A nanobody against linear gramicidin synthase subunit B

Let us begin with the surface the binder covered. It belonged to linear gramicidin synthase subunit B from Actinomycetes, possibly a single domain of it, and consisted mainly of a helix bearing aromatic and charged side chains, together with neighboring loops.

Here is the target: MIRGPAWFRRRRLERELTEVWCAVLRRERIGRTDRFADLGGDSIAAVRIVNALADRLGTDLSVRVLLETQTVAGMAERVLAPGDGEAGP

And here is the starting nanobody: QVQLVESGGGLVQAGDSLRLACAASGITGIIDWMGWFRQAPGKEREYIARIDGSDGNTYYADSVKGRYTISRDNAKNTAYLQMNSLKPEDTANYYCAADLVDDEGRMYPGDDYWGQGTQVTVSS

In silico complex, binder last:
């Protein structure tokens, strides 16, 4: 579990997501708002990303969440869930 | 390779001030943020303050607001934490942390960077 203030937890989660996305998509760097489809992501890559995240983070993310949010930032927002004392997604 | 080195810790009395510095070396990208955390004996690590690299805005935890000031010298890649009106409750190991982005704001994969810590002890 990521600990710390909300801004830090979000940035750590985004870095964890970025690491997995970079590994699966074979990219050196990914912007937090780069779209999965524009990065060459397909359904196989989406499954690989979700499986790697489940192993790494113990989170219950689905391929559907990735495809709906399309970005590292959007995915991080969904994982952190609304109601952490900030305006929700 | 990126390194963060804290300095300025020591033993002081309640009411005293201290200034911590965190010098970053080996920087190959742009510093996205630099910040300070602390860990008191038997407690979890606590966020204190951060300064964002893009706009220089500063943010503080409620526990230190009004007593601590974070600043940065961009030419030296160094962040400072000015701690005033110190209390015994501020006794902790103080850690500097930072993260980098490229010139287009994209994240590198991997963990954020952390220093080894500098001890601050405030006696009554």
């Amino acid at each position: 579990m990521i600990r710390g203030p909300a801004w830090f937890r979000r940035r750590r989660l985004e870095r964890e997501l970025t690491e997995v996305w970079c590994a699966v998509l074979r990219r050196e760097r990914i912007g937090r708002t780069d779209r999965f489809a524009d990065l060459g992501g397909d359904s196989i890559a989406a499954v690989r990303i979700v499986n790697a995240l489940a192993d790494r983070l113990g989170t219950d993310l689905s391929v559907r969440v990735l495809l709906e949010t399309q970005t590292v930032a959007g995915m991080a927002e969904r994982v952190l869930a609304p109601g952490d004392g900030e305006a929700g997604p | 390779q990126v390194q963060l080195v804290e300095s300025g810790g020591g033993l002081v009395q309640a009411g005293d001030s201290l200034r911590l510095a965190c010098a970053a070396s080996g920087i190959t990208g742009i510093i996205d943020w630099m910040g300070w955390f602390r860990q008191a004996p038997g407690k979890e690590r606590e966020y204190i303050a951060r300064i964002d690299g893009s706009d220089g805005n500063t943010y503080y935890a409620d526990s230190v607001k009004g007593r601590y000031t974070i600043s940065r010298d961009n030419a030296k890649n160094t962040a400072y934490l000015q701690m005033n009106s110190l209390k015994p409750e501020d006794t902790a190991n103080y850690y500097c942390a930072a993260d980098l982005v490229d010139d287009e704001g994209r994240m590198y994969p991997g963990d954020d960077y952390w220093g080894q810590g500098t001890q601050v002890t405030v006696s009554s």

Every structure and outcome here was computed, and none was measured. Numbering runs sequentially along each chain, with no antibody scheme. A script made each variant from the best binder so far, which I will call the template.

We start in the binder's CDR3 with L100Y+D112F. L100 had no lasting contact, while D112 formed salt bridges with target R12 and R15. Computationally, this variant bound more favorably than the starting design, and it became the template. F112 lay against target F8, R11, R12 and R15, whereas Y100 only grazed R15. Arginine stems offer a ring considerable nonpolar surface, which may explain the gain, although the changes came together.

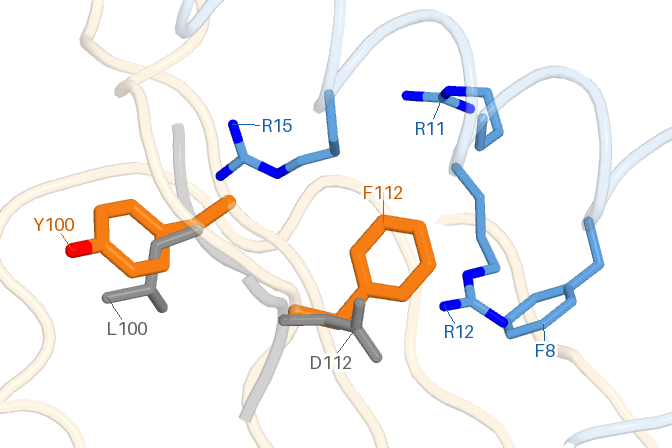
L100Y+D112F is shown with old side chains in gray, new ones in orange, and target F8, R11, R12 and R15 in blue. Throughout, dashed lines are the polar contacts of just the one model drawn; only those that persist from model to model count as bonds in the text.

Next came W33I+Y100D. W33, in CDR1, rested on target W7 and F8, and Y100 brushed R15. The variant was expected to bind less tightly than the template. D100 gained a salt bridge and a backbone hydrogen bond with target R15, but I33 reached only W7. Perhaps the lost aromatic packing outweighed the new charge pair.

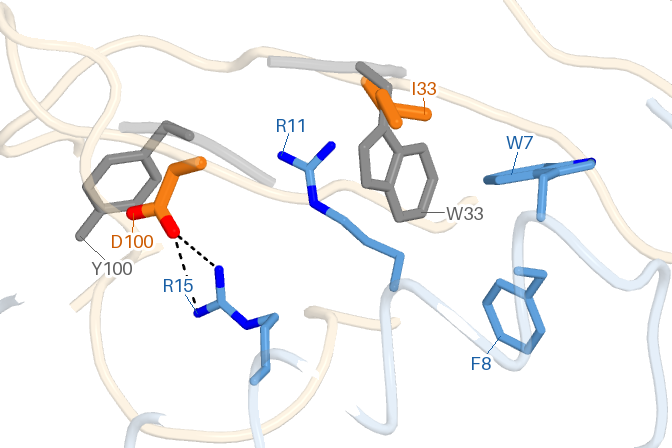
W33I+Y100D is shown with target W7, F8, R11 and R15.

R50W+R106T replaced a CDR2 arginine lying on target W7 and a CDR3 arginine lying along target R29, I30 and G31. Carrying both, the binder was severely impaired in predicted binding. It could not be placed reliably on the target, so there were no contacts to interpret.

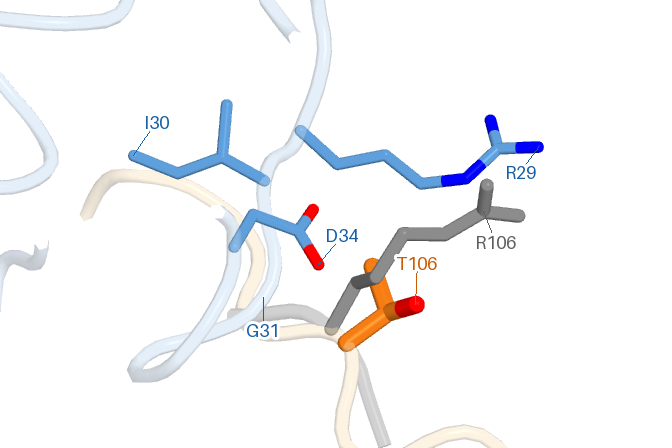
R106T is shown with target R29, I30, G31 and D34.

In P109D+F112Q, the CDR3 proline had touched target E19 and C22, and the phenylalanine had covered F8 and the helix arginines. Predicted affinity was badly compromised. Again no dependable arrangement emerged, though making both packing residues polar was a plausible cause.

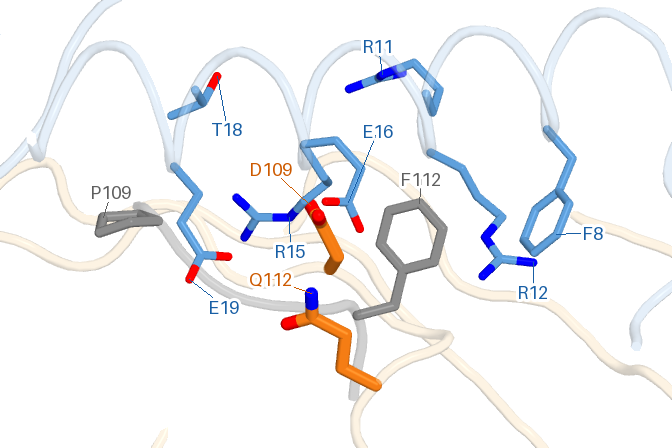
P109D+F112Q is laid onto the earlier design's pose, near target F8, R11, R12, R15 and E19.

F112Y added just a hydroxyl to the ring that sat on target F8, R11, R12 and R15. Per the model, binding moved downward from the template. Y112 hydrogen-bonded to target R12 but left R11, and binder P109 came away from target E19 and C22. Accommodating the hydroxyl probably shifted the ring and its loop.

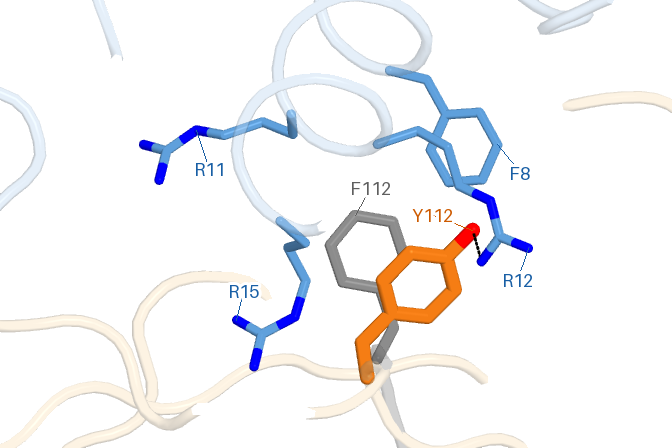
F112Y is shown among target F8, R11, R12 and R15.

Now consider Y100I+Y108F, both in CDR3. Y100 skimmed target R15, while Y108 made a backbone hydrogen bond to R15 and leaned on R29. In the computation, this variant compared favorably with the template and replaced it. F108 kept the tyrosine's contacts, I100 added a backbone hydrogen bond to target R15, and binder M107 also settled against that arginine. A closer fit there may have outweighed contacts lost elsewhere.

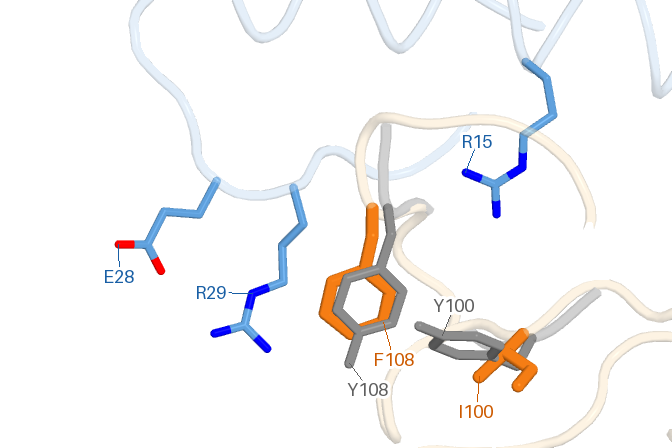
Y100I+Y108F is shown with target R15, E28 and R29.

Y59M+R106T changed a CDR2 tyrosine with no regular partner and the arginine spanning target R29, I30 and G31. The prediction was looser binding than the template's. M59 reached target W7, but T106 missed G31, and binder D102 stopped packing against target R29. Covering the loop seemed to matter more than relieving the like charges of binder R106 and target R29.

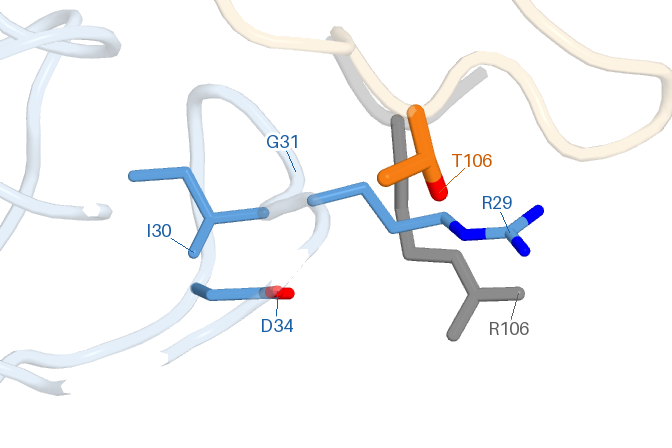
R106T is shown beside target R29, I30, G31 and D34.

I100V+R106Y altered that same arginine and the isoleucine whose backbone bonded to target R15. With these changes, modelled binding was impaired relative to the template. V100 kept the bond and Y106 covered the same loop residues, so the contacts did not explain the loss.

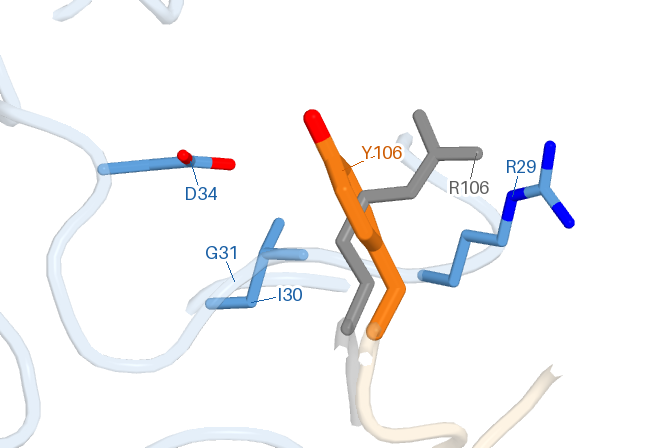
R106Y is shown with target R29, I30, G31 and D34.

Y59N+R106W returned to the unengaged tyrosine and the arginine on the target's loop. Computed affinity fell far below the template's. N59 scarcely reached target W7, and W106 still lay on R29, I30 and G31. The contacts gave no clear reason for so large a drop.

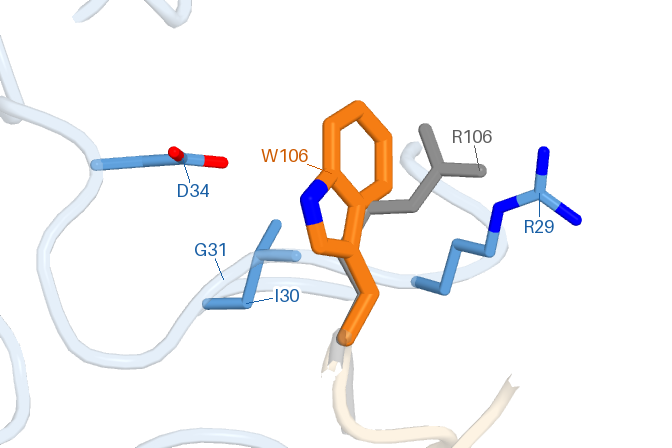
R106W is shown with target R29, I30, G31 and D34.

D99Q+D111W replaced CDR3 aspartates that formed salt bridges with target R15 and R12, respectively. Modelled binding moved sharply downward. Q99 managed a hydrogen bond to R15, W111 found no stable partner, and binder I100 and M107 lost their hold on target R15. I would infer that at least one of these negative charges was important against so positive a helix.

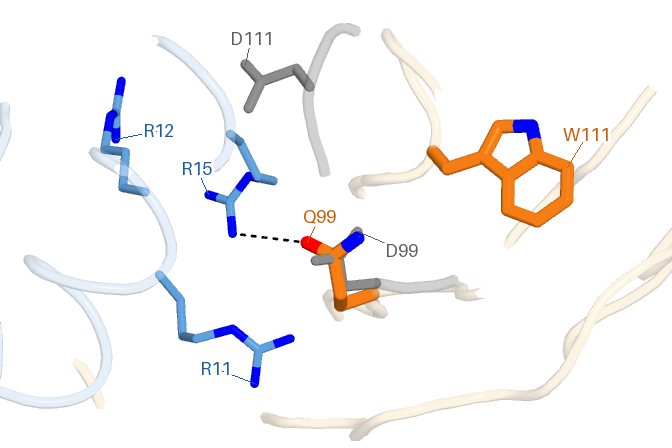
D99Q+D111W is shown with target R11, R12 and R15.

Then came M107P+F108Y. M107, in CDR3, touched target R15, T18 and R32 and bonded backbone to backbone with I30, while F108 contacted R15 and R29. Computationally, the variant bound less favorably than the template. Y108 preserved its position's contacts, but P107 kept only target R15. Proline has no backbone hydrogen to donate and little reach, which likely cost it the I30 bond and the packing.

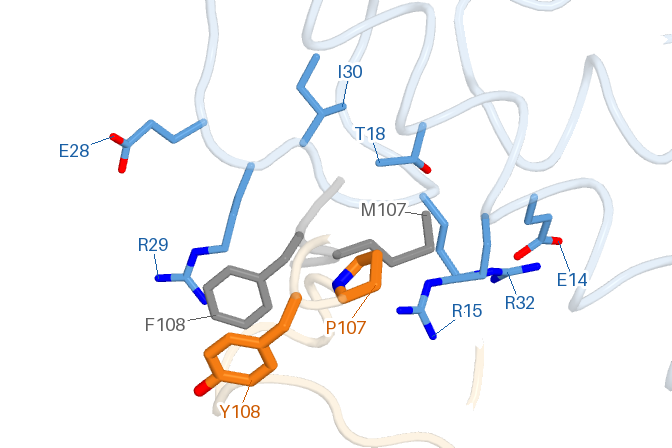
M107P+F108Y is shown with target R15, T18, R29, I30 and R32.

T58V changed a CDR2 threonine that had no persistent contact with the target. This variant was expected to bind about as well as the template, which stayed in place. The valine found no partner either, so the position presumably contributed little.

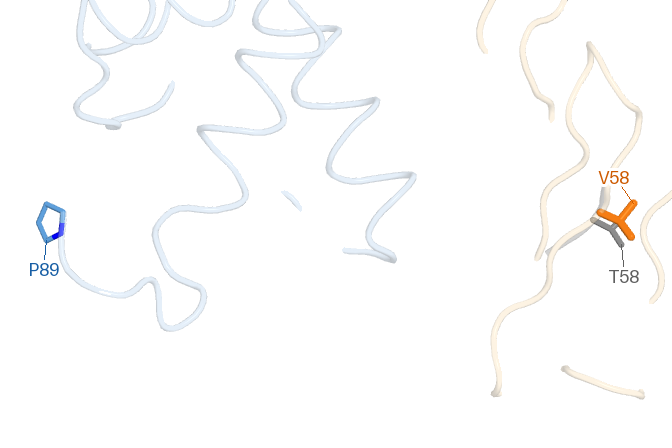
T58V is shown with target P89.

Y59K+R106G again paired the free tyrosine with the arginine across target R29, I30 and G31. Carrying these, the binder was predicted to be weaker than the template. K59 only brushed target W7, and G106 hardly met I30 and G31. Losing the side chain that covered the loop was the likeliest cause.

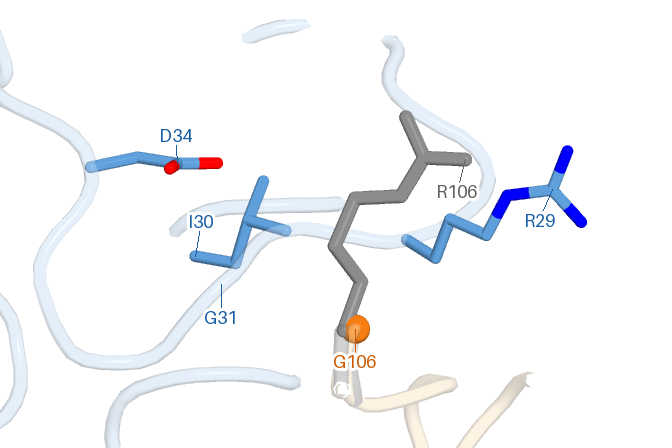
R106G is shown with target R29, I30, G31 and D34.

R50V, on its own, replaced the arginine resting on target W7. Predicted affinity was heavily compromised. V50 still touched W7, but binder I100, D111 and F112 lost contacts with target R15, R12 and R11, respectively. The long arginine may have helped seat the nanobody as a whole.

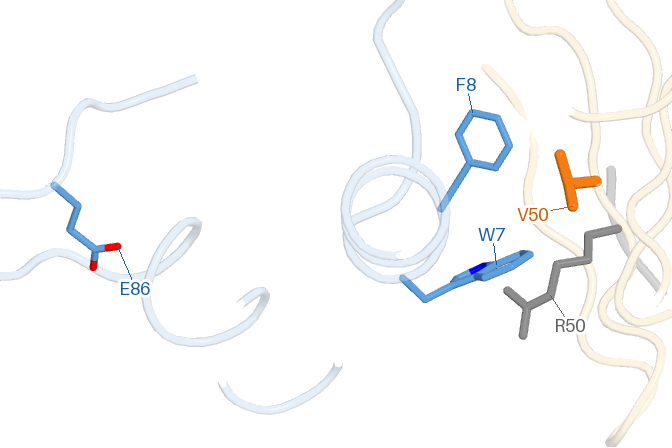
R50V is shown with target W7, F8 and E86.

R50S+R106T shortened both the arginine on target W7 and the one on the target's loop. Per the model, binding went down relative to the template. S50 still touched W7, T106 lost G31, and binder framework residues R45 and Y47 gained backbone bonds with target R3. Those bonds may hint at a different seating, and at why this pair suffered less than R50V.

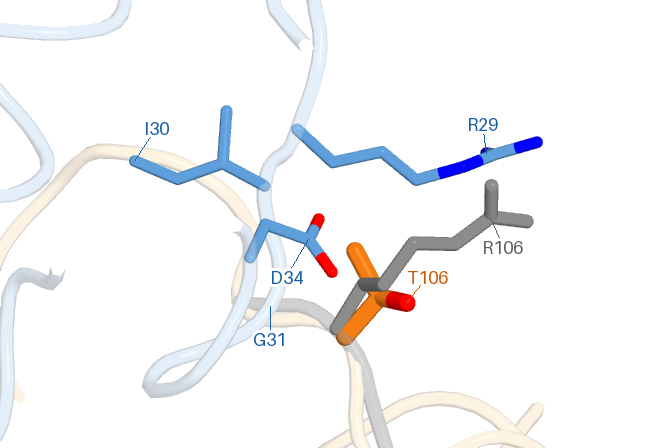
R106T is shown against target R29, I30, G31 and D34.

F112E put an acid in place of the ring covering target F8, R11, R12 and R15. Its computed binding compared unfavorably with the template's. E112 formed a salt bridge with R12 and still touched F8, but gave up R11 and R15. As with the original aspartate, charge pairing here appeared to be worth less than broad packing.

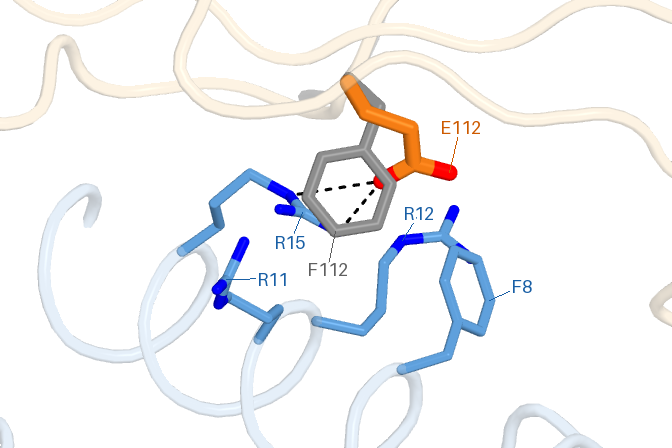
F112E is shown among target F8, R11, R12 and R15.

M107Y exchanged the methionine that lay on target R15, T18 and R32 and shared a backbone bond with I30. The variant was predicted to bind more tightly, and it became the template. Y107 kept all of those contacts and added packing and a hydrogen bond with target E14. The ring probably filled the space between helix and loop while presenting its hydroxyl to the glutamate.

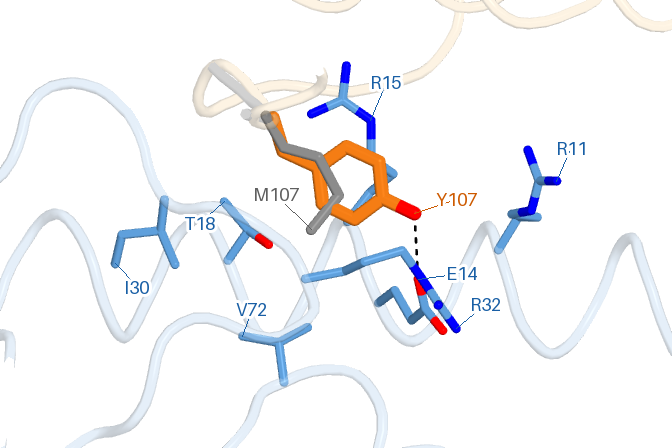
M107Y is shown with target E14, R15, T18, I30 and R32.

In D32N+F108V, the binder's CDR1 aspartate had formed a salt bridge with target R11, and F108 had contacted R15 through its backbone while resting on R29. With this pair, modelled binding improved, and both changes were kept. N32 only grazed R11, V108 retained the earlier contacts, and binder G110 gained a backbone hydrogen bond to target E19. The smaller valine may have let CDR3 settle, but neither change was tested alone.

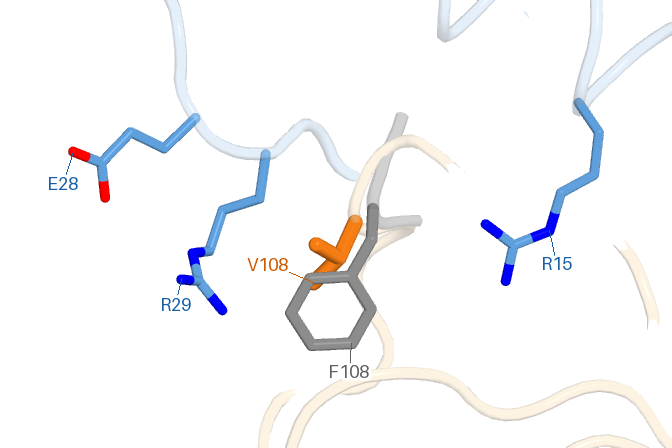
F108V is shown with target R15, E28 and R29.

That variant was the best overall. It differed from the start by D32N+L100I+M107Y+Y108V+D112F and was predicted to bind far better.

Here is its sequence: QVQLVESGGGLVQAGDSLRLACAASGITGIINWMGWFRQAPGKEREYIARIDGSDGNTYYADSVKGRYTISRDNAKNTAYLQMNSLKPEDTANYYCAADIVDDEGRYVPGDFYWGQGTQVTVSS

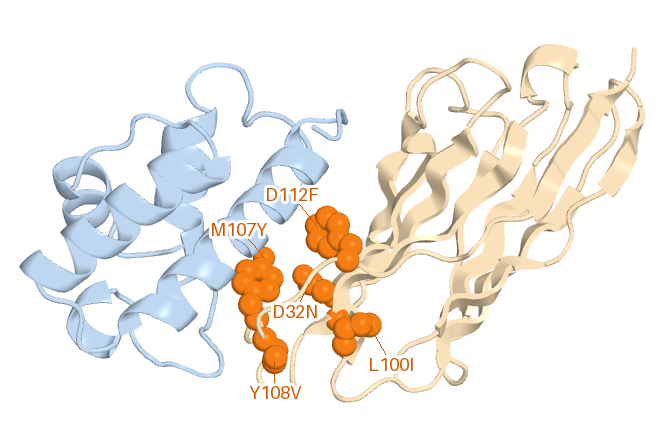
The whole final complex is shown with the target in pale blue, the binder in pale orange, and side chains that differ from the start as orange spheres.

So what did this target want from a binder? Against its W7 and F8, the predictions favored keeping the binder's W33 and R50, supported by the untested framework aromatics F37, Y47 and W114. Against the helix arginines, they favored phenylalanine at binder position 112, with aspartates at 99 and 111 supplying opposite charge. Between the target's helix and loop, they favored tyrosine at 107, with its backbone free to bond to target I30, and arginine at 106 despite the nearby positive charge. Isoleucine at 100 and valine at 108 suited positions that held target R15 through the backbone.

The predictions went against polar replacements at binder position 112, and against variants that put proline at 107, removed both aspartates at 99 and 111, or replaced W33, R50 or R106, though much of that evidence came from paired changes. On this surface, a new salt bridge or hydrogen bond generally did not make up for lost packing.